# Nanobody recognition of a helix and strand surface on a haloacid dehalogenase superfamily protein

A site that mixes nonpolar side chains, charged groups and exposed backbone asks a binder to bury hydrophobic surface while keeping polar groups satisfied. Here that site belongs to a Corynebacterium protein of the haloacid dehalogenase superfamily (subfamily IA, variant 3), and the binder is a 120-residue nanobody.

Target sequence: MTALLFDLFGVLLTERTDAGRRRVERAIGADESMWPIYEELRPAYNVGDVSDERFWRQVQFRAGLDPIDIPEAVAADWESTSAEDPAMVALVRELIDARVRLGLLTNIPAGLAKQVRAKHGWIDSFDAVTMSCDIGVAKPDPRAFAVAAAALHAGPKELIYVDADPVNVAAANEAGWKAVLFTGPESVRKVLP

Starting nanobody: EVQLVESGGGLVQAGGSLRLSCAASGFTFDPLFPTWYRQAPGKEREWVAAIVGDDEIFYADSVKGRFTISRDNSKNTVYLQMNSLKPEDTAVYYCNVRALGPRKTLLPYWGQGTQVTVSS

Backbone model:
């Protein structure tokens, strides 16, 4: 039986909106110029190399900001990326009822990982949840896909990976995993046996 | 209680060999991602070798062809055979494993580290 491995952001949860970006800006007293700094620093944060505190202090420092309320910054960062895709959550519930092996593989820092699990109870029904902060490795590194597959006890012929980022899809395929680009629930239904 | 104990470190001349061991206890044991890391003074910790699942093996470019990672599940032990050692391999070597926890999340476990010193 084929297992399905899902990305989180842009697949099961929506992407950050413009309003979400402004929420983060307000939380730390910044304007849009924070985002290149945020994106530069995010990879180390995603793999657990830096804590919430160190990440936001680095953003504060680089952007020339007054002292940030770190818990508030973490909360705003989470809240701006927390909305579910209802069609995909409905599909996931169908797959759970059908007893399909389900895994999650996501690039996410520890502070946000905690919030994701608290809000989205359906994640607890997955057979394995692989977060970059937990394993110290992020997509598109081939180790990330291998770890997630091993956690599902699935070999290359027993797994389909679904991700909205073409870079991650290409990397997974190059590493020997079957991966498909997510374009909506239909792109998932087409690969179901 | 989960414990990882590294052994086998020491002082060796350039070109020499060492074999590191990482013995695990306190698991119902199925580690998914045994990884050796190293940290030289003043540098960030870096991964050097990993096993994923039963047999998928990865090496950092700096150690390919010189280091070999292996495991013996009957002894709950992971090994790092280090050959053709160079002074730049001098570091504290750490064993790390991940195991699937009660919430289906991979939980990290670290050893205390073992010093490897390669003299020229």
């Amino acid at each position: 039986m084929t297992a399905l491995l899902f990305d989180l952001f842009g697949v099961l949860l929506t992407e950050r909106t413009d309003a979400g970006r402004r929420r983060v800006e307000r939380a730390i007293g910044a304007d849009e110029s924070m985002w290149p700094i945020y994106e530069e620093l995010r990879p180390a944060y995603n793999v657990g190399d830096v804590s919430d505190e160190r990440f936001w202090r680095q953003v504060q420092f680089r952007a020339g900001l007054d002292p940030i309320d770190i818990p508030e910054a973490v909360a705003a960062d989470w809240e701006s990326t927390s909305a579910e895709d209802p069609a995909m959550v409905a599909l996931v519930r169908e797959l759970i009822d059908a007893r399909v092996r389900l895994g999650l593989l996501t690039n996410i820092p520890a502070g946000l990982a905690k919030q994701v699990r608290a809000k989205h109870g359906w994640i607890d029904s997955f057979d394995a949840v692989t977060m970059s902060c937990d394993i110290g490795v992020a997509k598109p590194d081939p180790r990330a896909f291998a770890v997630a597959a091993a956690a599902l006890h699935a070999g290359p012929k027993e797994l389909i990976y679904v991700d909205a980022d073409p870079v991650n899809v290409a990397a997974a395929n190059e590493a020997g995993w079957k991966a498909v680009l997510f374009t909506g629930p239909e792109s998932v239904r087409k690969v179901l046996p | 209680e989960v414990q990882l104990v590294e052994s086998g470190g020491g002082l060796v001349q350039a070109g020499g060999s060492l074999r590191l061991s990482c013995a695990a206890s306190g698991f119902t044991f199925d580690p998914l991602f045994p990884t050796w890391y190293r940290q030289a003074p003043g540098k960030e910790r870096e991964w050097v070798a990993a096993i994923v699942g039963d047999d998928e093996i990865f090496y950092a470019d700096s150690v390919k062809g010189r280091f070999t990672i292996s495991r013996d599940n009957s002894k709950n032990t992971v090994y790092l055979q280090m050959n053709s050692l160079k002074p730049e391999d001098t570091a504290v070597y750490y064993c790390n494993v991940r195991a699937l926890g009660p919430r289906k999340t991979l939980l990290p476990y670290w050893g205390q580290g073992t010093q490897v010193t390669v003299s020229s």

Numbering is sequential along each chain, and residues belong to the nanobody unless marked as the target's. Each design is compared with the parent sequence, the best one so far, and only a superior design passes on its changes. All structures and outcomes are predictions from a model, with no experimental test behind them.

## CDR3 and the aromatic contacts

The first design combines A99P and P108N at CDR3 positions with no stable target contact. It is inferior by the score. P99 makes no lasting contact and N108 only grazes target D134, so the cause may lie in loop shape.

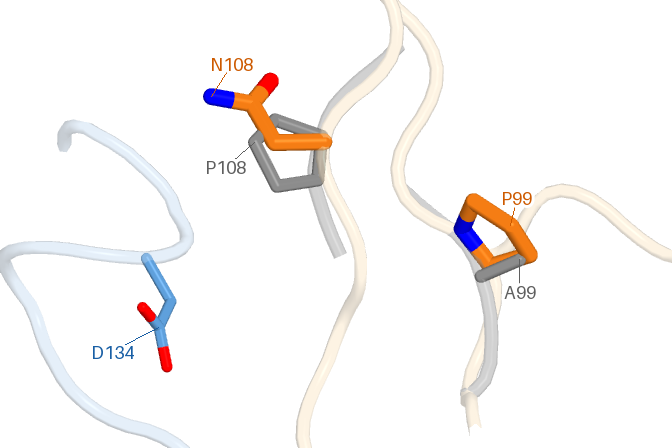
P108N and A99P are shown with target D134, with old side chains in gray, new ones in orange and target residues in blue. Each close-up shows one of several predicted models, with close polar atoms joined by dashes; some don't hold up in repeat predictions, and the text doesn't count them.

F33N and L106Y alter two nonpolar contacts: F33 of CDR1 lies against target I135, V137, R143 and V147, and L106 of CDR3 against target I135 and A151. By the score, the design is far inferior. No reliable binding mode emerges. Adding polar groups over a hydrophobic patch is a plausible cause, though either change could be responsible.

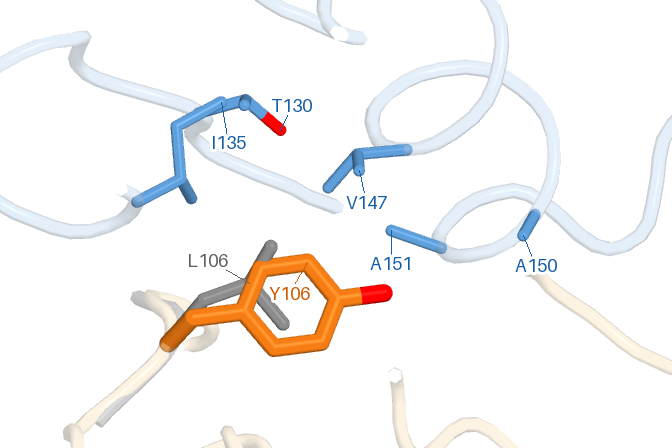
L106Y is shown with target T130, I135, V147, A150 and A151.

F33V changes the same CDR1 ring, while F58Y changes a CDR2 ring resting on target P142, R143 and A146. This pair is far inferior by the score. V33 keeps only target V147, and Y58 only target R143. Although CDR3 gains hydrogen bonds elsewhere, R98 loses its bond to the target D134 backbone, and E44 approaches the like-charged target D49. Reduced packing probably contributes.

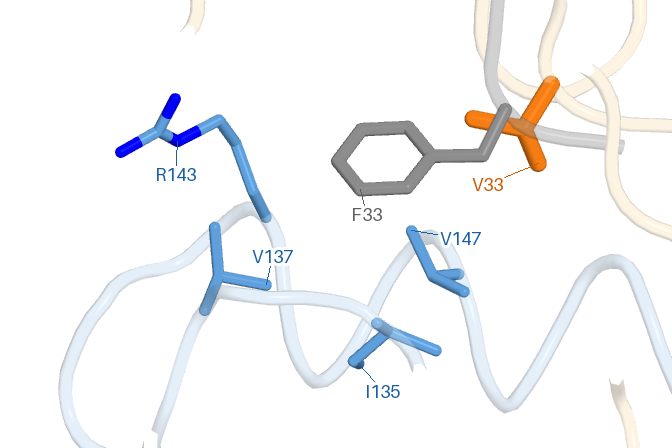
F33V is shown with target I135, V137, R143 and V147.

K104V and L106K come next. K104 contacts target D127 and forms a backbone-to-backbone hydrogen bond with target V129, while L106 covers target I135 and A151. The result is markedly inferior by the score. The nanobody shifts, leaving V104 without a stable partner and K106 just brushing target D134. A charge at 106 probably suits the nonpolar patch poorly, though K104V may also matter.

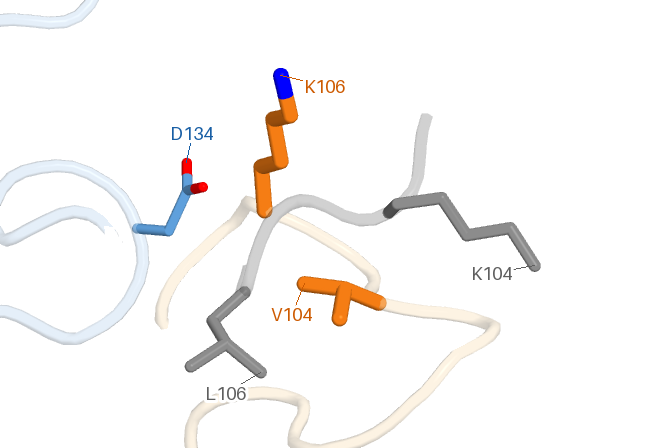
K104V and L106K are shown near target D134, with the old binder laid onto the new pose.

A99V changes a residue with no stable contact, and T105G removes a side chain that hydrogen-bonds to target R117 and rests on target D134. The design is superior by the score and becomes the parent sequence. V99 still has no lasting partner, and G105 only skims target R117 and V129. The contacts do not explain the gain; glycine may permit a more favorable loop conformation.

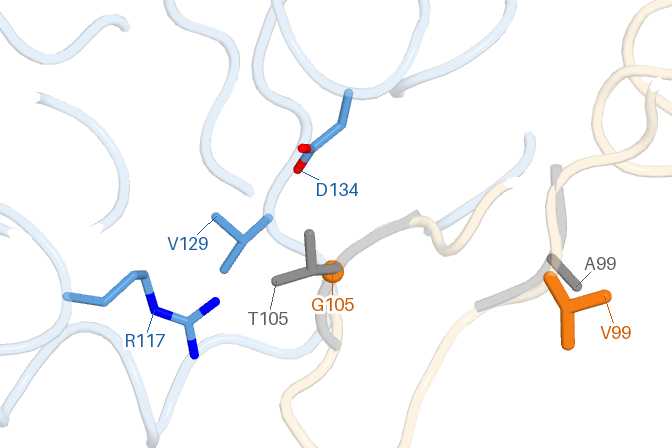
T105G and A99V are shown with target R117, V129 and D134.

## CDR2 and CDR3 along the target helices

E56L changes a CDR2 residue in faint contact with target A146 and W177, and L106F enlarges one that now packs only against target I135. The pair is superior by the score, and both changes carry forward. L56 stays peripheral, whereas F106 spans target T130, I135, V147 and A151. L100 also gains packing against target A151, and R103 against target R117. The ring probably fills the patch better, although its effect is not isolated.

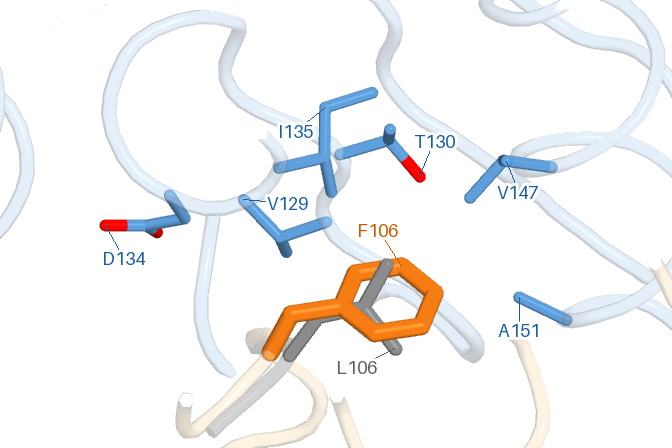
L106F is shown with target T130, I135, V147, A151 and their neighbors.

F58Y, at the ring covering target P142, R143 and A146, is now paired with R103V. R103 forms a salt bridge with target D124 and, despite their like charges, lies against target R117, hydrogen-bonding to it through the backbone. By the score, this design is far inferior. V103 keeps the packing and hydrogen bond but loses the salt bridge, and Y58 again loses target P142. Either loss could account for the decline.

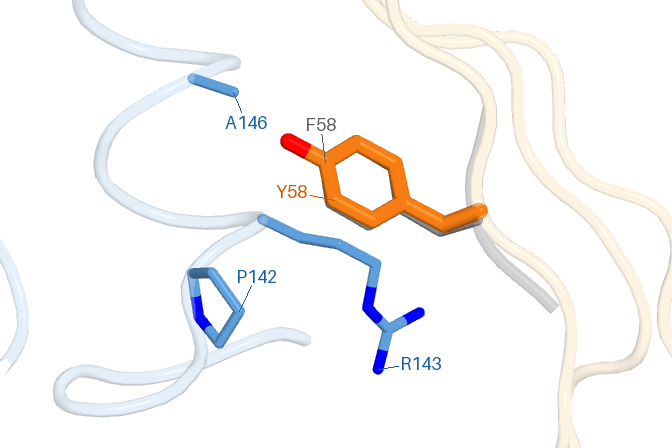
F58Y is shown with target P142, R143 and A146.

G53Y adds a ring where CDR2 grazes target A150, and L100M replaces a leucine resting on target A151. The design is inferior by the score. Y53 now packs against target A150 and M100 retains target A151, so the contacts offer no clear explanation.

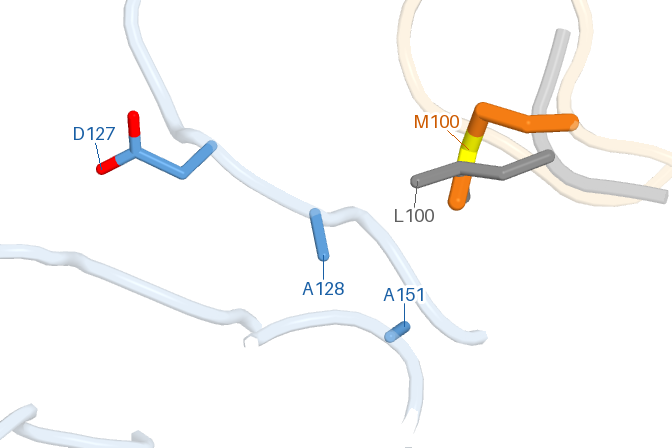
L100M is shown with target D127, A128 and A151.

G53V changes the same glycine, while F106Y adds a hydroxyl to the ring spanning target T130, I135, V147 and A151. The combination is far inferior by the score. V53 hardly reaches target A150. Y106 gains a hydrogen bond to target T130, but both it and L100 lose target A151. The new bond may not repay the lost packing, or valine may strain CDR2.

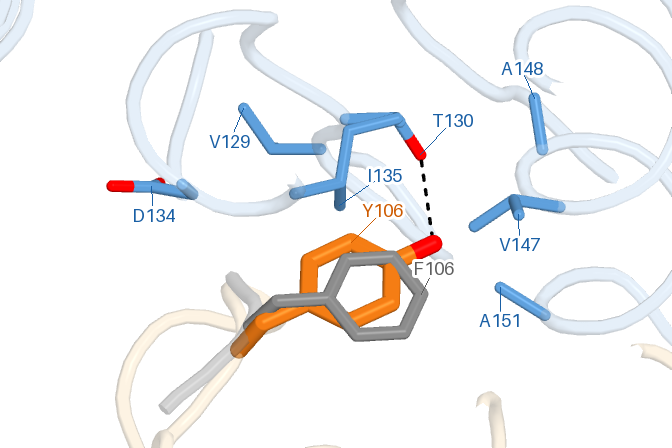
F106Y is shown with target T130, I135, V147, A151 and their neighbors.

L56E restores glutamate at the light contact with target A146 and W177, and F106I replaces that same broadly packed ring. This design is inferior by the score. E56 remains peripheral, while I106 holds target T130 and I135 but misses target V147 and A151. The shorter reach of isoleucine is a likely reason.

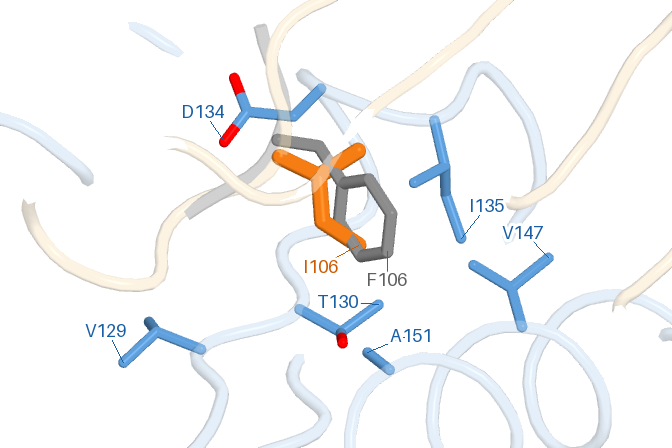
F106I is shown with target T130, I135, V147, A151 and their neighbors.

## The polar contacts of CDR3 and the surrounding packing

R98F and G105R move an arginine within CDR3. R98 hydrogen-bonds to the backbone of target D134 and I135 and leans on the latter, while G105 skims target R117 and V129. By the score, the result is far inferior. F98 keeps the packing but cannot form the hydrogen bonds. R105 contacts target R117 and forms a salt bridge with target D134, which apparently does not compensate.

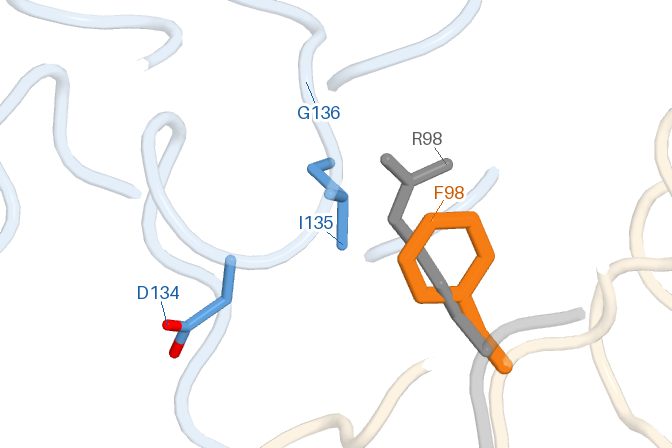
R98F is shown with target D134, I135 and G136.

F58L removes the ring over target P142, R143 and A146, and G105P replaces the glycine beside target R117 and V129. The design is far inferior by the score and cannot be placed reliably on the target. Leucine offers less packing surface and proline restricts the backbone, so either could be responsible.

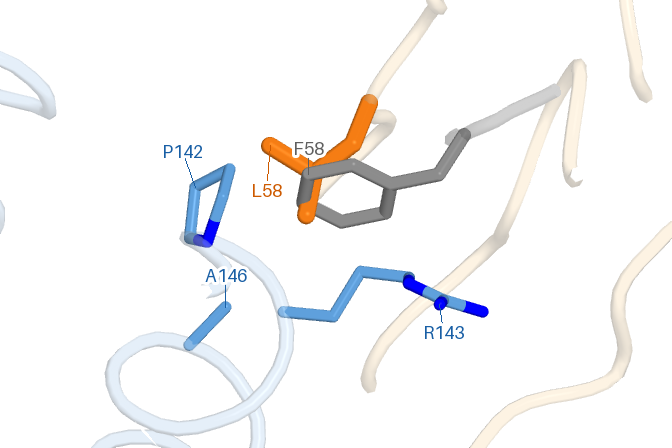
F58L is shown with target P142, R143 and A146.

L100V shortens the side chain on target A151, and R103Y replaces the arginine that engages target R117 and D124. Together they are markedly inferior by the score. V100 has no stable contact, and Y103 holds target R117 without a salt bridge to target D124. As with valine at 103, this suggests that the charge matters, though lost packing at 100 may contribute.

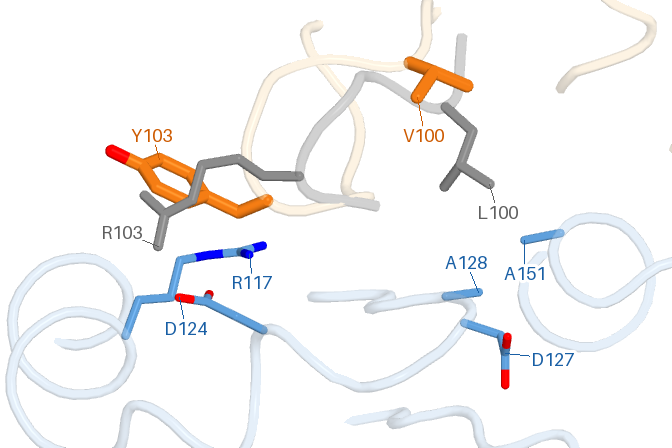
R103Y and L100V are shown with target R117, D124, D127, A128 and A151.

R98E reverses the charge facing the backbone of target D134 and I135, while L100F enlarges the residue on target A151. This design is far inferior by the score, and its binding mode is uncertain. Glutamate cannot donate hydrogen bonds to backbone carbonyls as arginine does, which may explain the result, and F100 may add crowding.

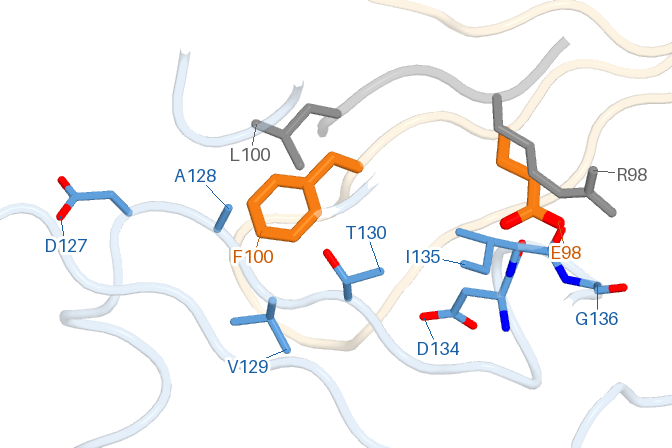
R98E and L100F are shown on the earlier design's pose, with target D127 to T130 and D134 to G136.

## CDR1 and the loop backbones

F33M replaces the ring now covering target I135, V137 and V147, and R103A truncates the side chain that meets target R117 and D124. By the score, the pair is far inferior. M33 loses target V137, while A103 retains only the backbone hydrogen bond to target R117. Thinner packing and the missing salt bridge are both plausible causes.

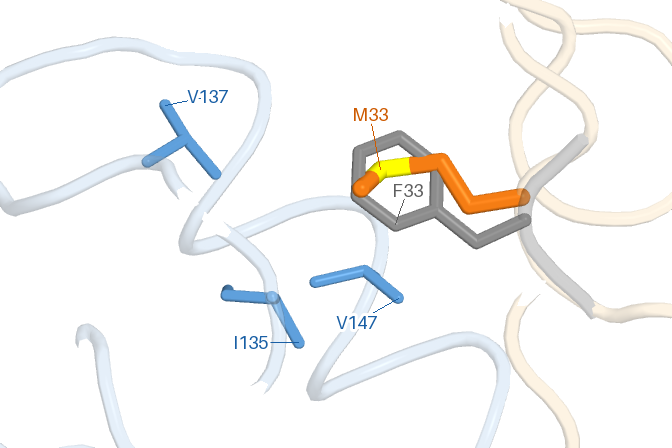
F33M is shown with target I135, V137 and V147.

P34L and P108G replace two prolines, the first without a stable target contact and the second now grazing target D134. The design is superior by the score and becomes the parent sequence. Neither new residue has a lasting target contact, so any benefit is probably indirect, perhaps through easier positioning of the neighboring F33 and F106.

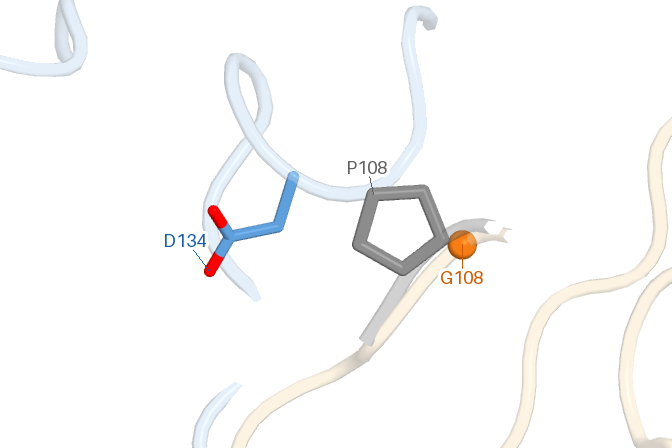
P108G is shown with target D134.

G53P and G105L replace glycines that lightly touch the target, the first at its A150 and the second at its R117 and V129. The outcome is far inferior by the score, with no dependable placement of the nanobody. One or both loops may need the small size or backbone freedom of glycine.

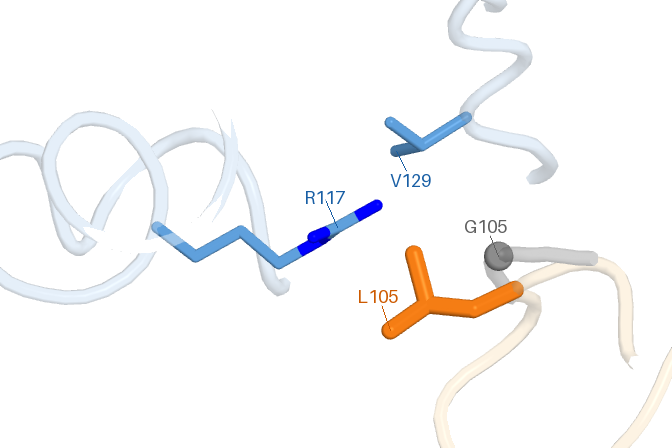
G105L is shown with target R117 and V129.

## The complete interface

The best design carries P34L, E56L, A99V, T105G, L106F and P108G. It is far superior to the starting nanobody by the score, and its interface is predicted with confidence.

Final nanobody: EVQLVESGGGLVQAGGSLRLSCAASGFTFDPLFLTWYRQAPGKEREWVAAIVGDDLIFYADSVKGRFTISRDNSKNTVYLQMNSLKPEDTAVYYCNVRVLGPRKGFLGYWGQGTQVTVSS

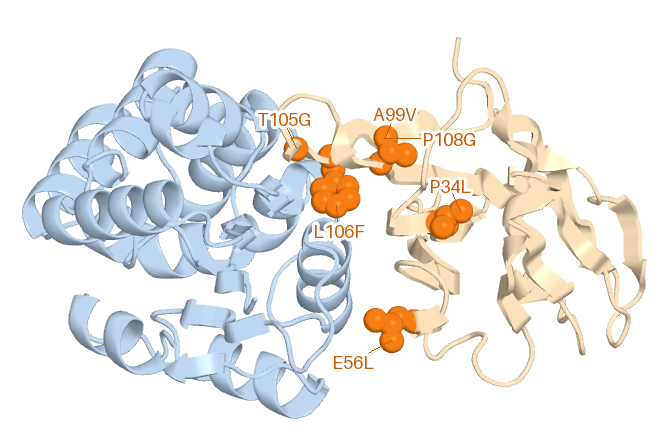
The final complex is shown with the target in pale blue, the nanobody in pale orange and side chains that differ from the start as orange spheres.

The predictions favor broad nonpolar coverage by three phenylalanines: F33 over target I135, V137 and V147, F106 over target T130, I135, V147 and A151, and F58 over target P142, R143 and A146. Around them, L32 and L100 meet target A151, V52 meets target A146 and V147, and framework W47 meets target R143.

For the polar groups, the predictions favor arginine at 98, donating hydrogen bonds to the backbone of target D134 and I135, and arginine at 103, reaching target D124. The backbone of K104 pairs with the target strand at V129. Glycine at 53, 105 and 108 and leucine at 34 are also favored, possibly for the loop shapes they allow.

The predictions argue against smaller or more polar side chains at the three phenylalanines, including tyrosine at 58 or 106, against losing either arginine, and against bulk or proline at 53 and 105. Because every design changes two positions, each single-position preference remains an inference.